Nanobody replacements against a SnoaL-like protein

A tryptophan on one of the target's helices, a turn away from a histidine, was the landmark of this site on a SnoaL-like domain-containing protein from Gammaproteobacteria. The binder was a nanobody (VHH). Every structure and binding effect described here was computed, and none was measured.

Target sequence: MHQLEPAIAQFIQAHNRHDTATLVSFFDPEAVVLAQGQIWVGHAAIWCWQQQQPVNHRLEITAVRRHFGEFYLQTRWHSAANDADDCQYVFALQDGKISRLIVQTKSQTR

Starting nanobody: EVQLVESGGGVVQPGGSLRLSCVASRIISSSNPMAWYRQTPGNQRDWLATIFSDGFTPYADSVKGRFTVSRDNAKNTVYLQMNSLRPEDTALYYCRDIYYDYWGQGTLVTVSS

Structure prediction before any mutation:
């Protein structure tokens, strides 16, 4: 069982149940998501980013590490096609909300 | 401790309109997103709409174009304007402060001829 900051825990849970309204609520209004070489800034853009995620994908946390105030989550993506990808999620928080999220996929992405 | 109180529910004919209000008992941060949900017996609460502090206001497909959420921060109130009501809109309507996970007790809307 990994101990997570509340906003990060809410992100993982909301992502896995596809609850976009809850997920976006834990981001700052000017928060940034960096994923797949693209940048998503603010609530409306992050809403669109989350809506692009496949409905049957789940994040499983395999390791948690804190480094210079940032939270490094090693995760495994599970899909309906039985593909599993390792990803790293790097969270920065400000006043209990997510100010920046970086998602980095490993080399076995299809 | 903050309490949310919904009001404005009632009985209305199909095609009619209602305006629901959600008043907070104490001033809460205007930066908190506020949302409306509804529930029919035996089912989970369905998300309908959220109003974010930056003005972004997403809606569920089932109510888009018929329902409008708005916010009056001076009155600590969030509104749900419901137009073109259908019998399927009959439900208990809740407001929610998503960040703190506060819920009201709900206000009943009945749409029947």
């Amino acid at each position: 069982m990994h101990q997570l900051e509340p906003a990060i825990a809410q992100f993982i849970q909301a992502h896995n149940r596809h609850d976009t309204a809850t997920l976006v609520s834990f981001f700052d209004p000017e928060a940034v998501v960096l994923a797949q070489g693209q940048i998503w800034v603010g609530h409306a853009a992050i809403w669109c980013w989350q809506q692009q995620q496949p409905v049957n994908h789940r994040l499983e946390i395999t390791a948690v590490r804190r480094h210079f105030g940032e939270f490094y989550l090693q995760t495994r993506w599970h899909s309906a096609a039985n593909d599993a990808d390792d990803c790293q999620y790097v969270f920065a928080l400000q006043d209990g909300k997510i100010s920046r999220l970086i998602v980095q996929t490993k080399s076995q992405t299809r | 401790e903050v309490q949310l109180v919904e009001s404005g529910g009632g009985v209305v004919q199909p095609g009619g309109s209602l305006r629901l209000s959600c008043v907070a008992s104490r001033i809460i941060s205007s930066s908190n997103p506020m949302a409306w949900y509804r529930q029919t017996p035996g089912n989970q609460r369905d998300w309908l709409a959220t109003i974010f502090s930056d003005g972004f206001t997403p809606y569920a497909d089932s109510v888009k174009g018929r329902f409008t959420v708005s916010r009056d921060n001076a009155k600590n109130t969030v509104y749900l304007q419901m137009n073109s009501l259908r019998p399927e809109d009959t439900a208990l309507y809740y407001c929610r402060d998503i960040y703190y996970d506060y819920w009201g007790q709900g206000t009943l809307v009945t749409v029947s001829s």

Numbering runs sequentially along each chain, not by an antibody scheme. Replacements were always in the binder, and each step was made on and compared with the parent, the best design up to that point.

Step 1. F52→Y in CDR2 came with I98→F in CDR3. F52 had rested against target V24, H43 and W47, and I98 against target A21, T22 and S25. Under these replacements, predicted binding was about the same, and the parent stayed. Y52 added contact with target S25 and a hydrogen bond to the A21 backbone, while F98 kept isoleucine's partners. Binder Y99 lost target F26, perhaps cancelling the gain.

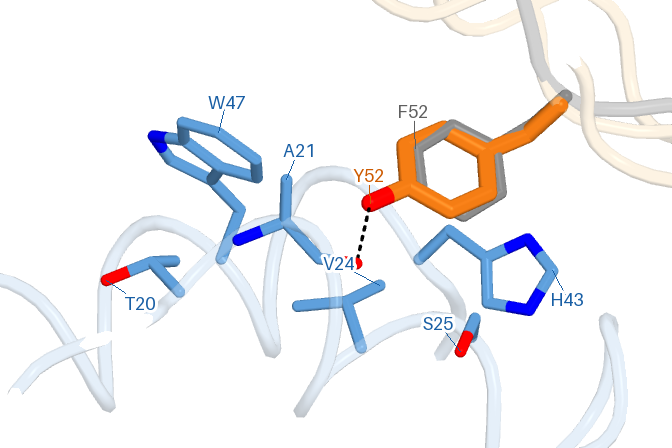
F52→Y beside target A21, V24, H43 and W47, with the old side chain gray, the new one orange and target residues blue. Throughout, dashed lines are the polar contacts of just the one model drawn; the description keeps to bonds found in a majority of the models.

Step 2. D54→S replaced the CDR2 aspartate hydrogen-bonded to target H43, and I98→Y the isoleucine lying on target A21, T22 and S25. With both engineered in, the nanobody was predicted to be a looser partner. It could not be placed reliably, so the cause was unclear, though serine may have been too short to reach the histidine.

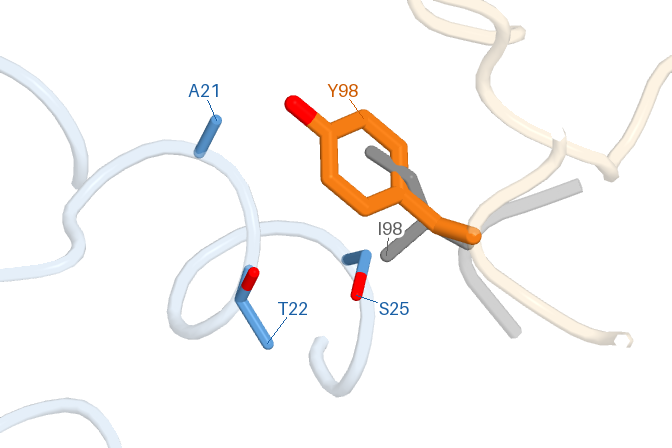
I98→Y beside target A21, T22 and S25.

Step 3. F52→L, D54→S, F56→L and I98→V shrank four side chains. The three in CDR2 had all touched target H43, both phenylalanines also met target W47, and I98 lay over target A21, T22 and S25. Modelled binding dropped steeply. No dependable pose emerged. Losing two flat rings beside the tryptophan was a plausible cause, but no replacement was isolated.

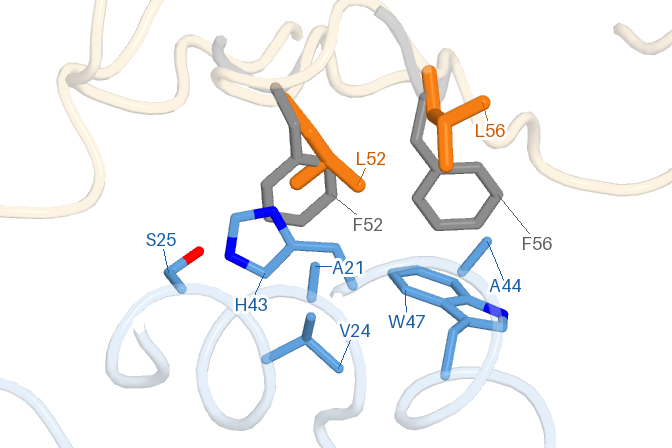
F52→L and F56→L near target V24, H43 and W47, overlaid on the parent's pose.

Step 4. F52→T and D54→K replaced the ring against target V24, H43 and W47 and the acid bonded to H43. The variant came out far behind the parent in the prediction, with its placement uncertain. Threonine offered little nonpolar surface, and lysine could not accept a hydrogen bond as aspartate could; either might have mattered.

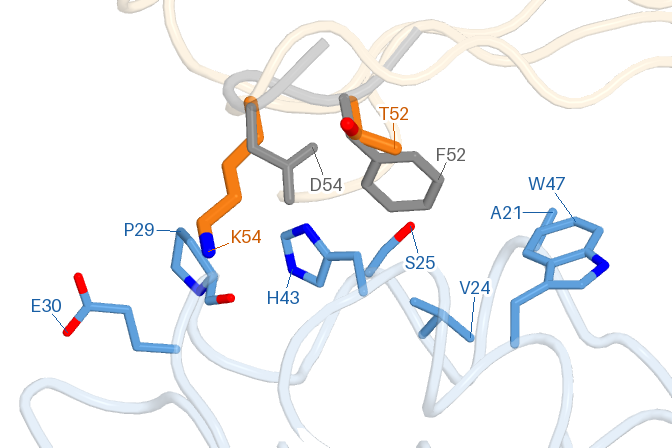
F52→T and D54→K near target V24, H43 and W47, overlaid on the parent's pose.

Step 5. F52→Y was combined with T57→K, I98→L and Y99→F. F52 had touched target V24, H43 and W47, I98 target A21, T22 and S25, and Y99 target F26 and K97; T57 had no lasting contact. Under this set, predicted binding was better, and the variant became the parent. Y52 again reached target S25 and the A21 backbone, F99 kept tyrosine's partners, L98 retained only A21, and K57 made no lasting contact. The new hydrogen bond may have helped, but it had also appeared in step 1 without a net gain.

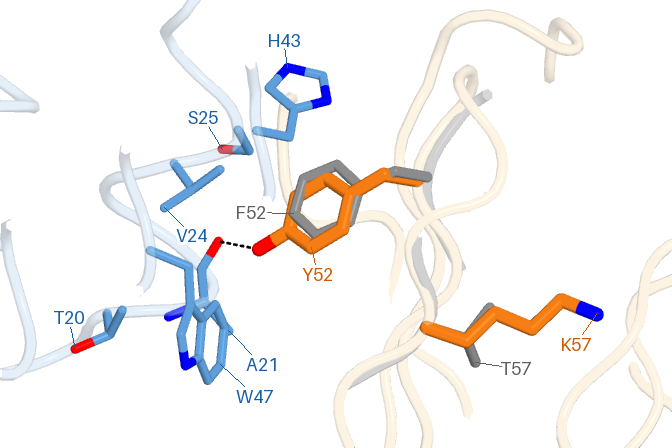
F52→Y and T57→K, with target A21, V24, H43 and W47.

Step 6. S31→T altered a CDR1 residue that grazed target K97, and L98→A shortened the leucine touching target A21. The nanobody carrying both was predicted to be a far looser partner and found no convincing pose. Lost nonpolar contact at 98 was one possible reason, although the threonine could have contributed.

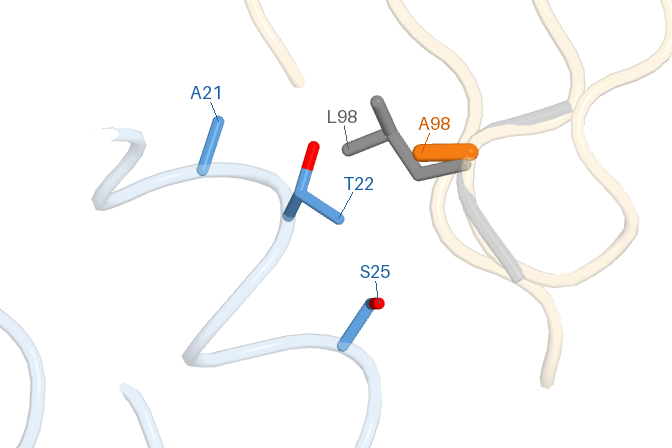
L98→A near target A21, T22 and S25, overlaid on the parent's pose.

Step 7. P33→G replaced a CDR1 proline resting on target S25, and F99→I the ring against target F26 and K97. Binding rose in the model, and both were carried forward. G33 made no lasting contact, while I99 kept F26 and traded K97 for S25. These contacts did not explain the gain; glycine may have let CDR1 settle differently.

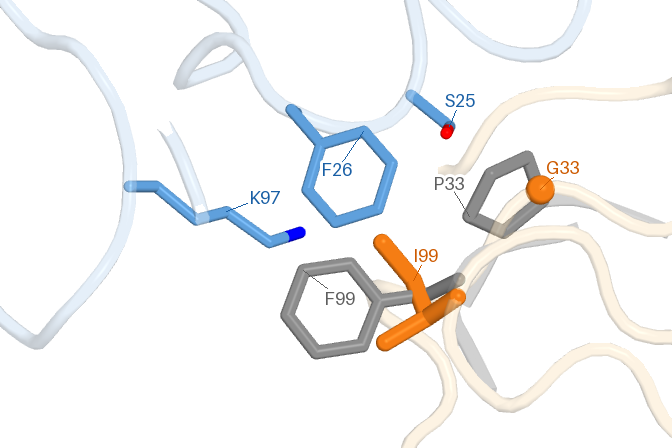
F99→I and P33→G, with target S25, F26 and K97.

Step 8. Y52→E alone replaced the tyrosine that bonded to the target's A21 backbone and touched V24, S25, H43 and W47. It came out far behind the parent in predicted binding, with no trustworthy pose. This largely nonpolar patch probably needed a ring and poorly tolerated a charge.

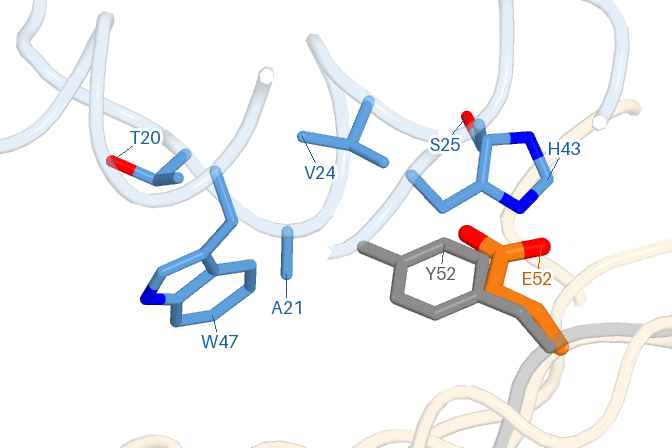
Y52→E near target A21, V24, H43 and W47, overlaid on the parent's pose.

Step 9. T50→I, Y52→N, F56→L and L98→A came together. T50 had brushed target A21, Y52 and F56 had shared target H43 and W47, and L98 had met target A21 and S25. Under these four, predicted binding was far worse and the pose unresolved. Both CDR2 rings were gone again, a likely cause that could not be separated from the other changes.

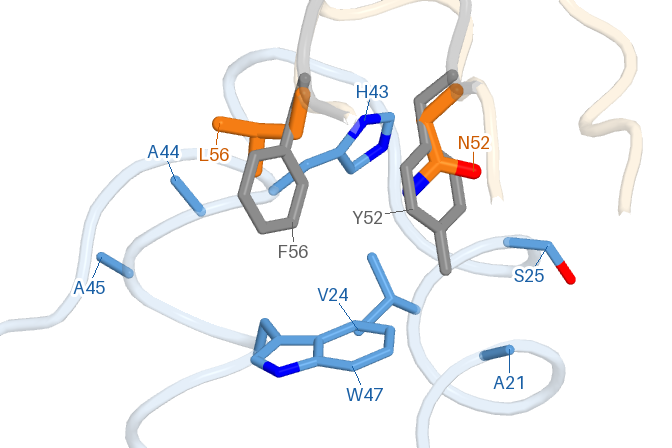
Y52→N and F56→L near target V24, H43 and W47, overlaid on the parent's pose.

Step 10. P58→G replaced the CDR2 proline lying against target W47. With glycine engineered in, the target was expected to find the nanobody a much looser partner. G58 only skimmed the tryptophan. Proline had probably supplied both a nonpolar ring against the indole and a stiffer backbone near binder F56.

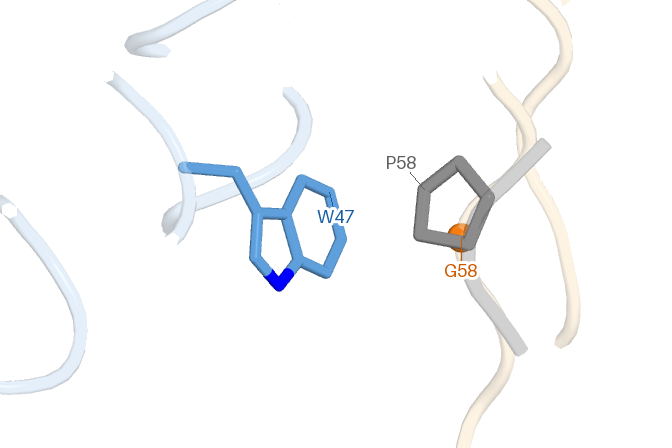
P58→G beside target W47.

Step 11. I99→F reverted the residue touching target S25 and F26. Modelled binding rose, making this the parent. F99 met target F26 and K97, and binder N32 gained contact with target S25 and hydrogen bonds to the S25 and F27 backbone, while the backbone of binder S31 lost its bond to K97. The ring probably suited F26 and the lysine's long stem better. This design differed from that of step 5 only by G33, so the glycine was itself favored, perhaps by freeing its neighbor N32.

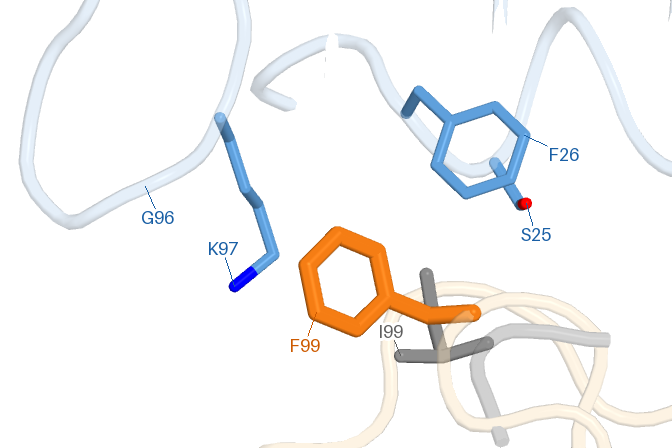
I99→F beside target S25, F26 and K97.

Step 12. F56→S replaced the ring spanning target H43, A44 and W47. The variant finished far behind the parent in the prediction. S56 hardly reached H43 and A44 and lost the tryptophan. Binder D54 gained a hydrogen bond to the H43 backbone, which apparently could not make up for the missing aromatic surface.

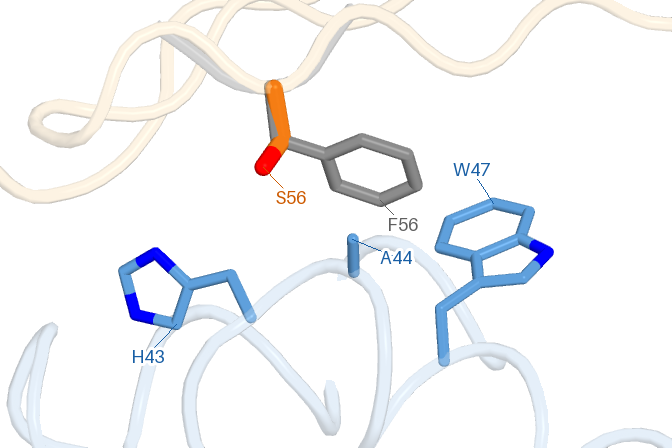
F56→S beside target H43, A44 and W47.

Step 13. Y52→T and F99→A replaced one ring against target V24, H43 and W47 and another against target F26 and K97. Under this pair, predicted binding was far worse, and no reliable placement was found. Two separate nonpolar patches had presumably lost their cover, with the share of each unknown.

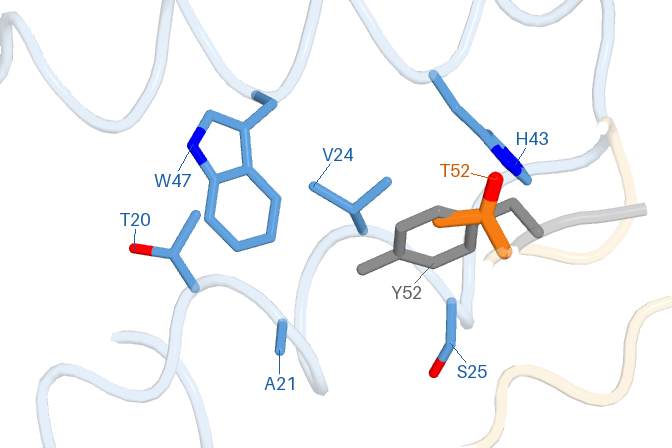
Y52→T near target A21, V24, H43 and W47.

Step 14. R96→H replaced the CDR3 arginine that hydrogen-bonded to target T22 and sat near the like charge of target R17. With histidine there, the nanobody was predicted to be a far looser partner, without a settled pose. Arginine's reach and hydrogen bonding seemed to outweigh any repulsion.

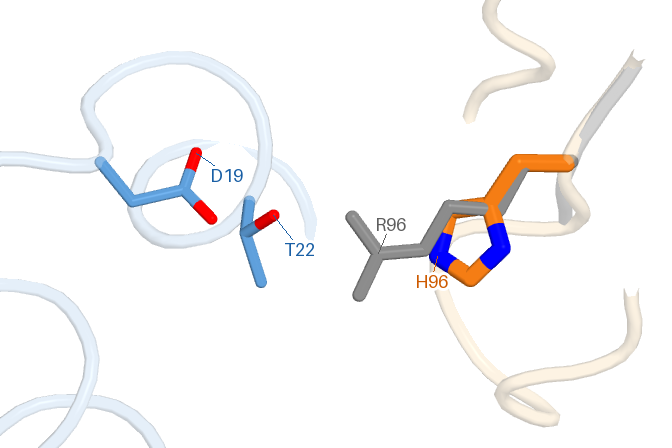
R96→H near target D19 and T22, overlaid on the parent's pose.

Step 15. N32→R, Y52→F, P58→G and F99→Y were made together. N32 had bonded to target H43 and the S25 and F27 backbone, and Y52 to the A21 backbone; P58 had touched target W47, and F99 target F26 and K97. Computed binding fell sharply, leaving the pose in doubt. G58 had already been costly alone, so this said little about the other three.

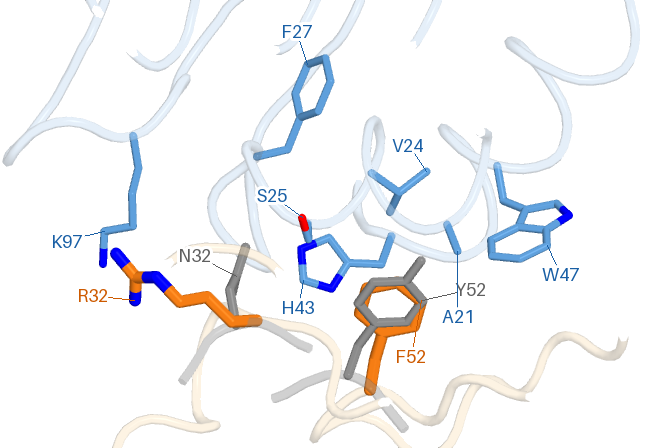
Y52→F and N32→R near target A21, S25, F27 and H43.

Step 16. N32→F, R96→K, L98→F and F99→W replaced the asparagine bonded to target S25, F27 and H43, the arginine bonded to target T22, and the residues covering target A21 and F26. The variant came out far behind the parent in predicted binding. F32 touched only target K97, K96 had no lasting contact, W99 kept F26 but lost K97, and F98 matched leucine's contacts. The lost hydrogen bonds at 32 and 96 were the likeliest explanation.

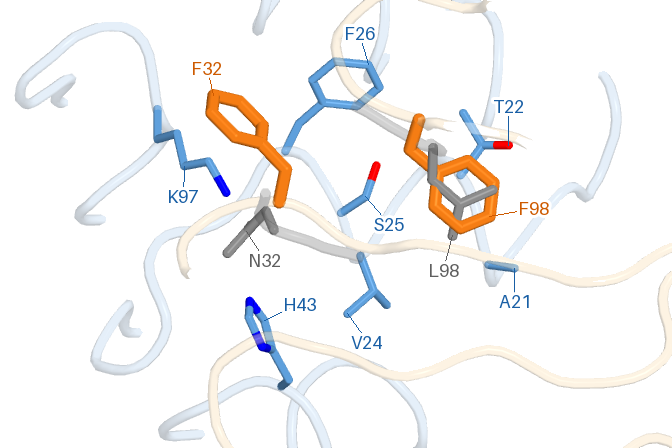
N32→F and L98→F beside target A21, T22, S25 and K97.

Step 17. N32→F and D54→N replaced two residues hydrogen-bonded to target H43, with N32 also holding the target backbone. Under this pair, predicted binding was far worse. F32 again touched only target K97, N54 stayed against target P29 and H43 without the bond, and binder L98 lost target S25. Breaking this polar network probably caused the fall, though neither replacement was tested alone.

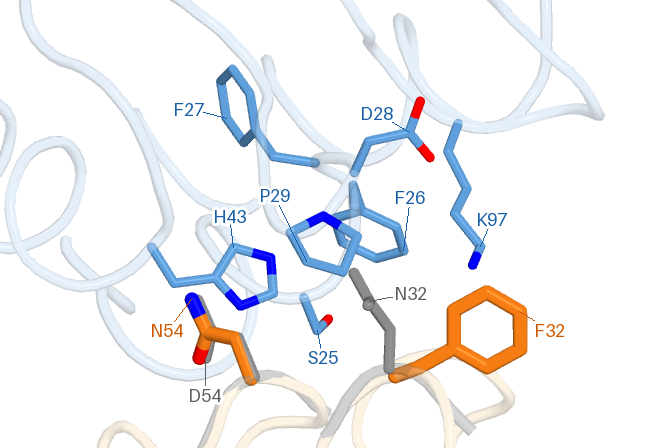
N32→F and D54→N near target S25, F27, P29 and H43.

The best design was that of step 11, predicted to bind far better than the start, with a confidently modelled interface. It carried P33→G, F52→Y, T57→K, I98→L and Y99→F.

Final nanobody: EVQLVESGGGVVQPGGSLRLSCVASRIISSSNGMAWYRQTPGNQRDWLATIYSDGFKPYADSVKGRFTVSRDNAKNTVYLQMNSLRPEDTALYYCRDLFYDYWGQGTLVTVSS

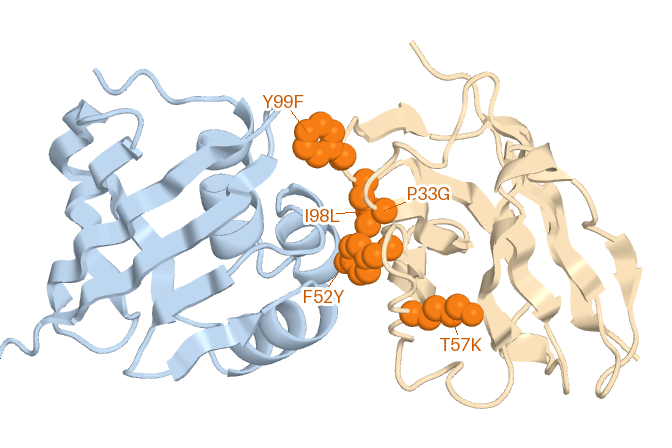
The final complex, with the target pale blue, the binder pale orange and side chains that differ from the start as orange spheres.

The predictions favored rings around target H43 and W47: tyrosine at binder position 52, which also bonded to the A21 backbone, phenylalanine at 56 and proline at 58. The binder's own framework W47, never varied, also touched the target's tryptophan. In CDR3 they favored arginine at 96 for target T22 and phenylalanine at 99 for F26 and K97, with leucine serving at 98 over A21. Glycine was preferred at 33. N32 and D54 supplied hydrogen bonds, though the case for keeping them rested on combined replacements.

The predictions argued against glutamate at 52, serine at 56, glycine at 58 and histidine at 96, each very costly alone. More broadly, they disfavored shrinking the CDR2 rings or trading the hydrogen-bonding asparagine at 32 for bulk.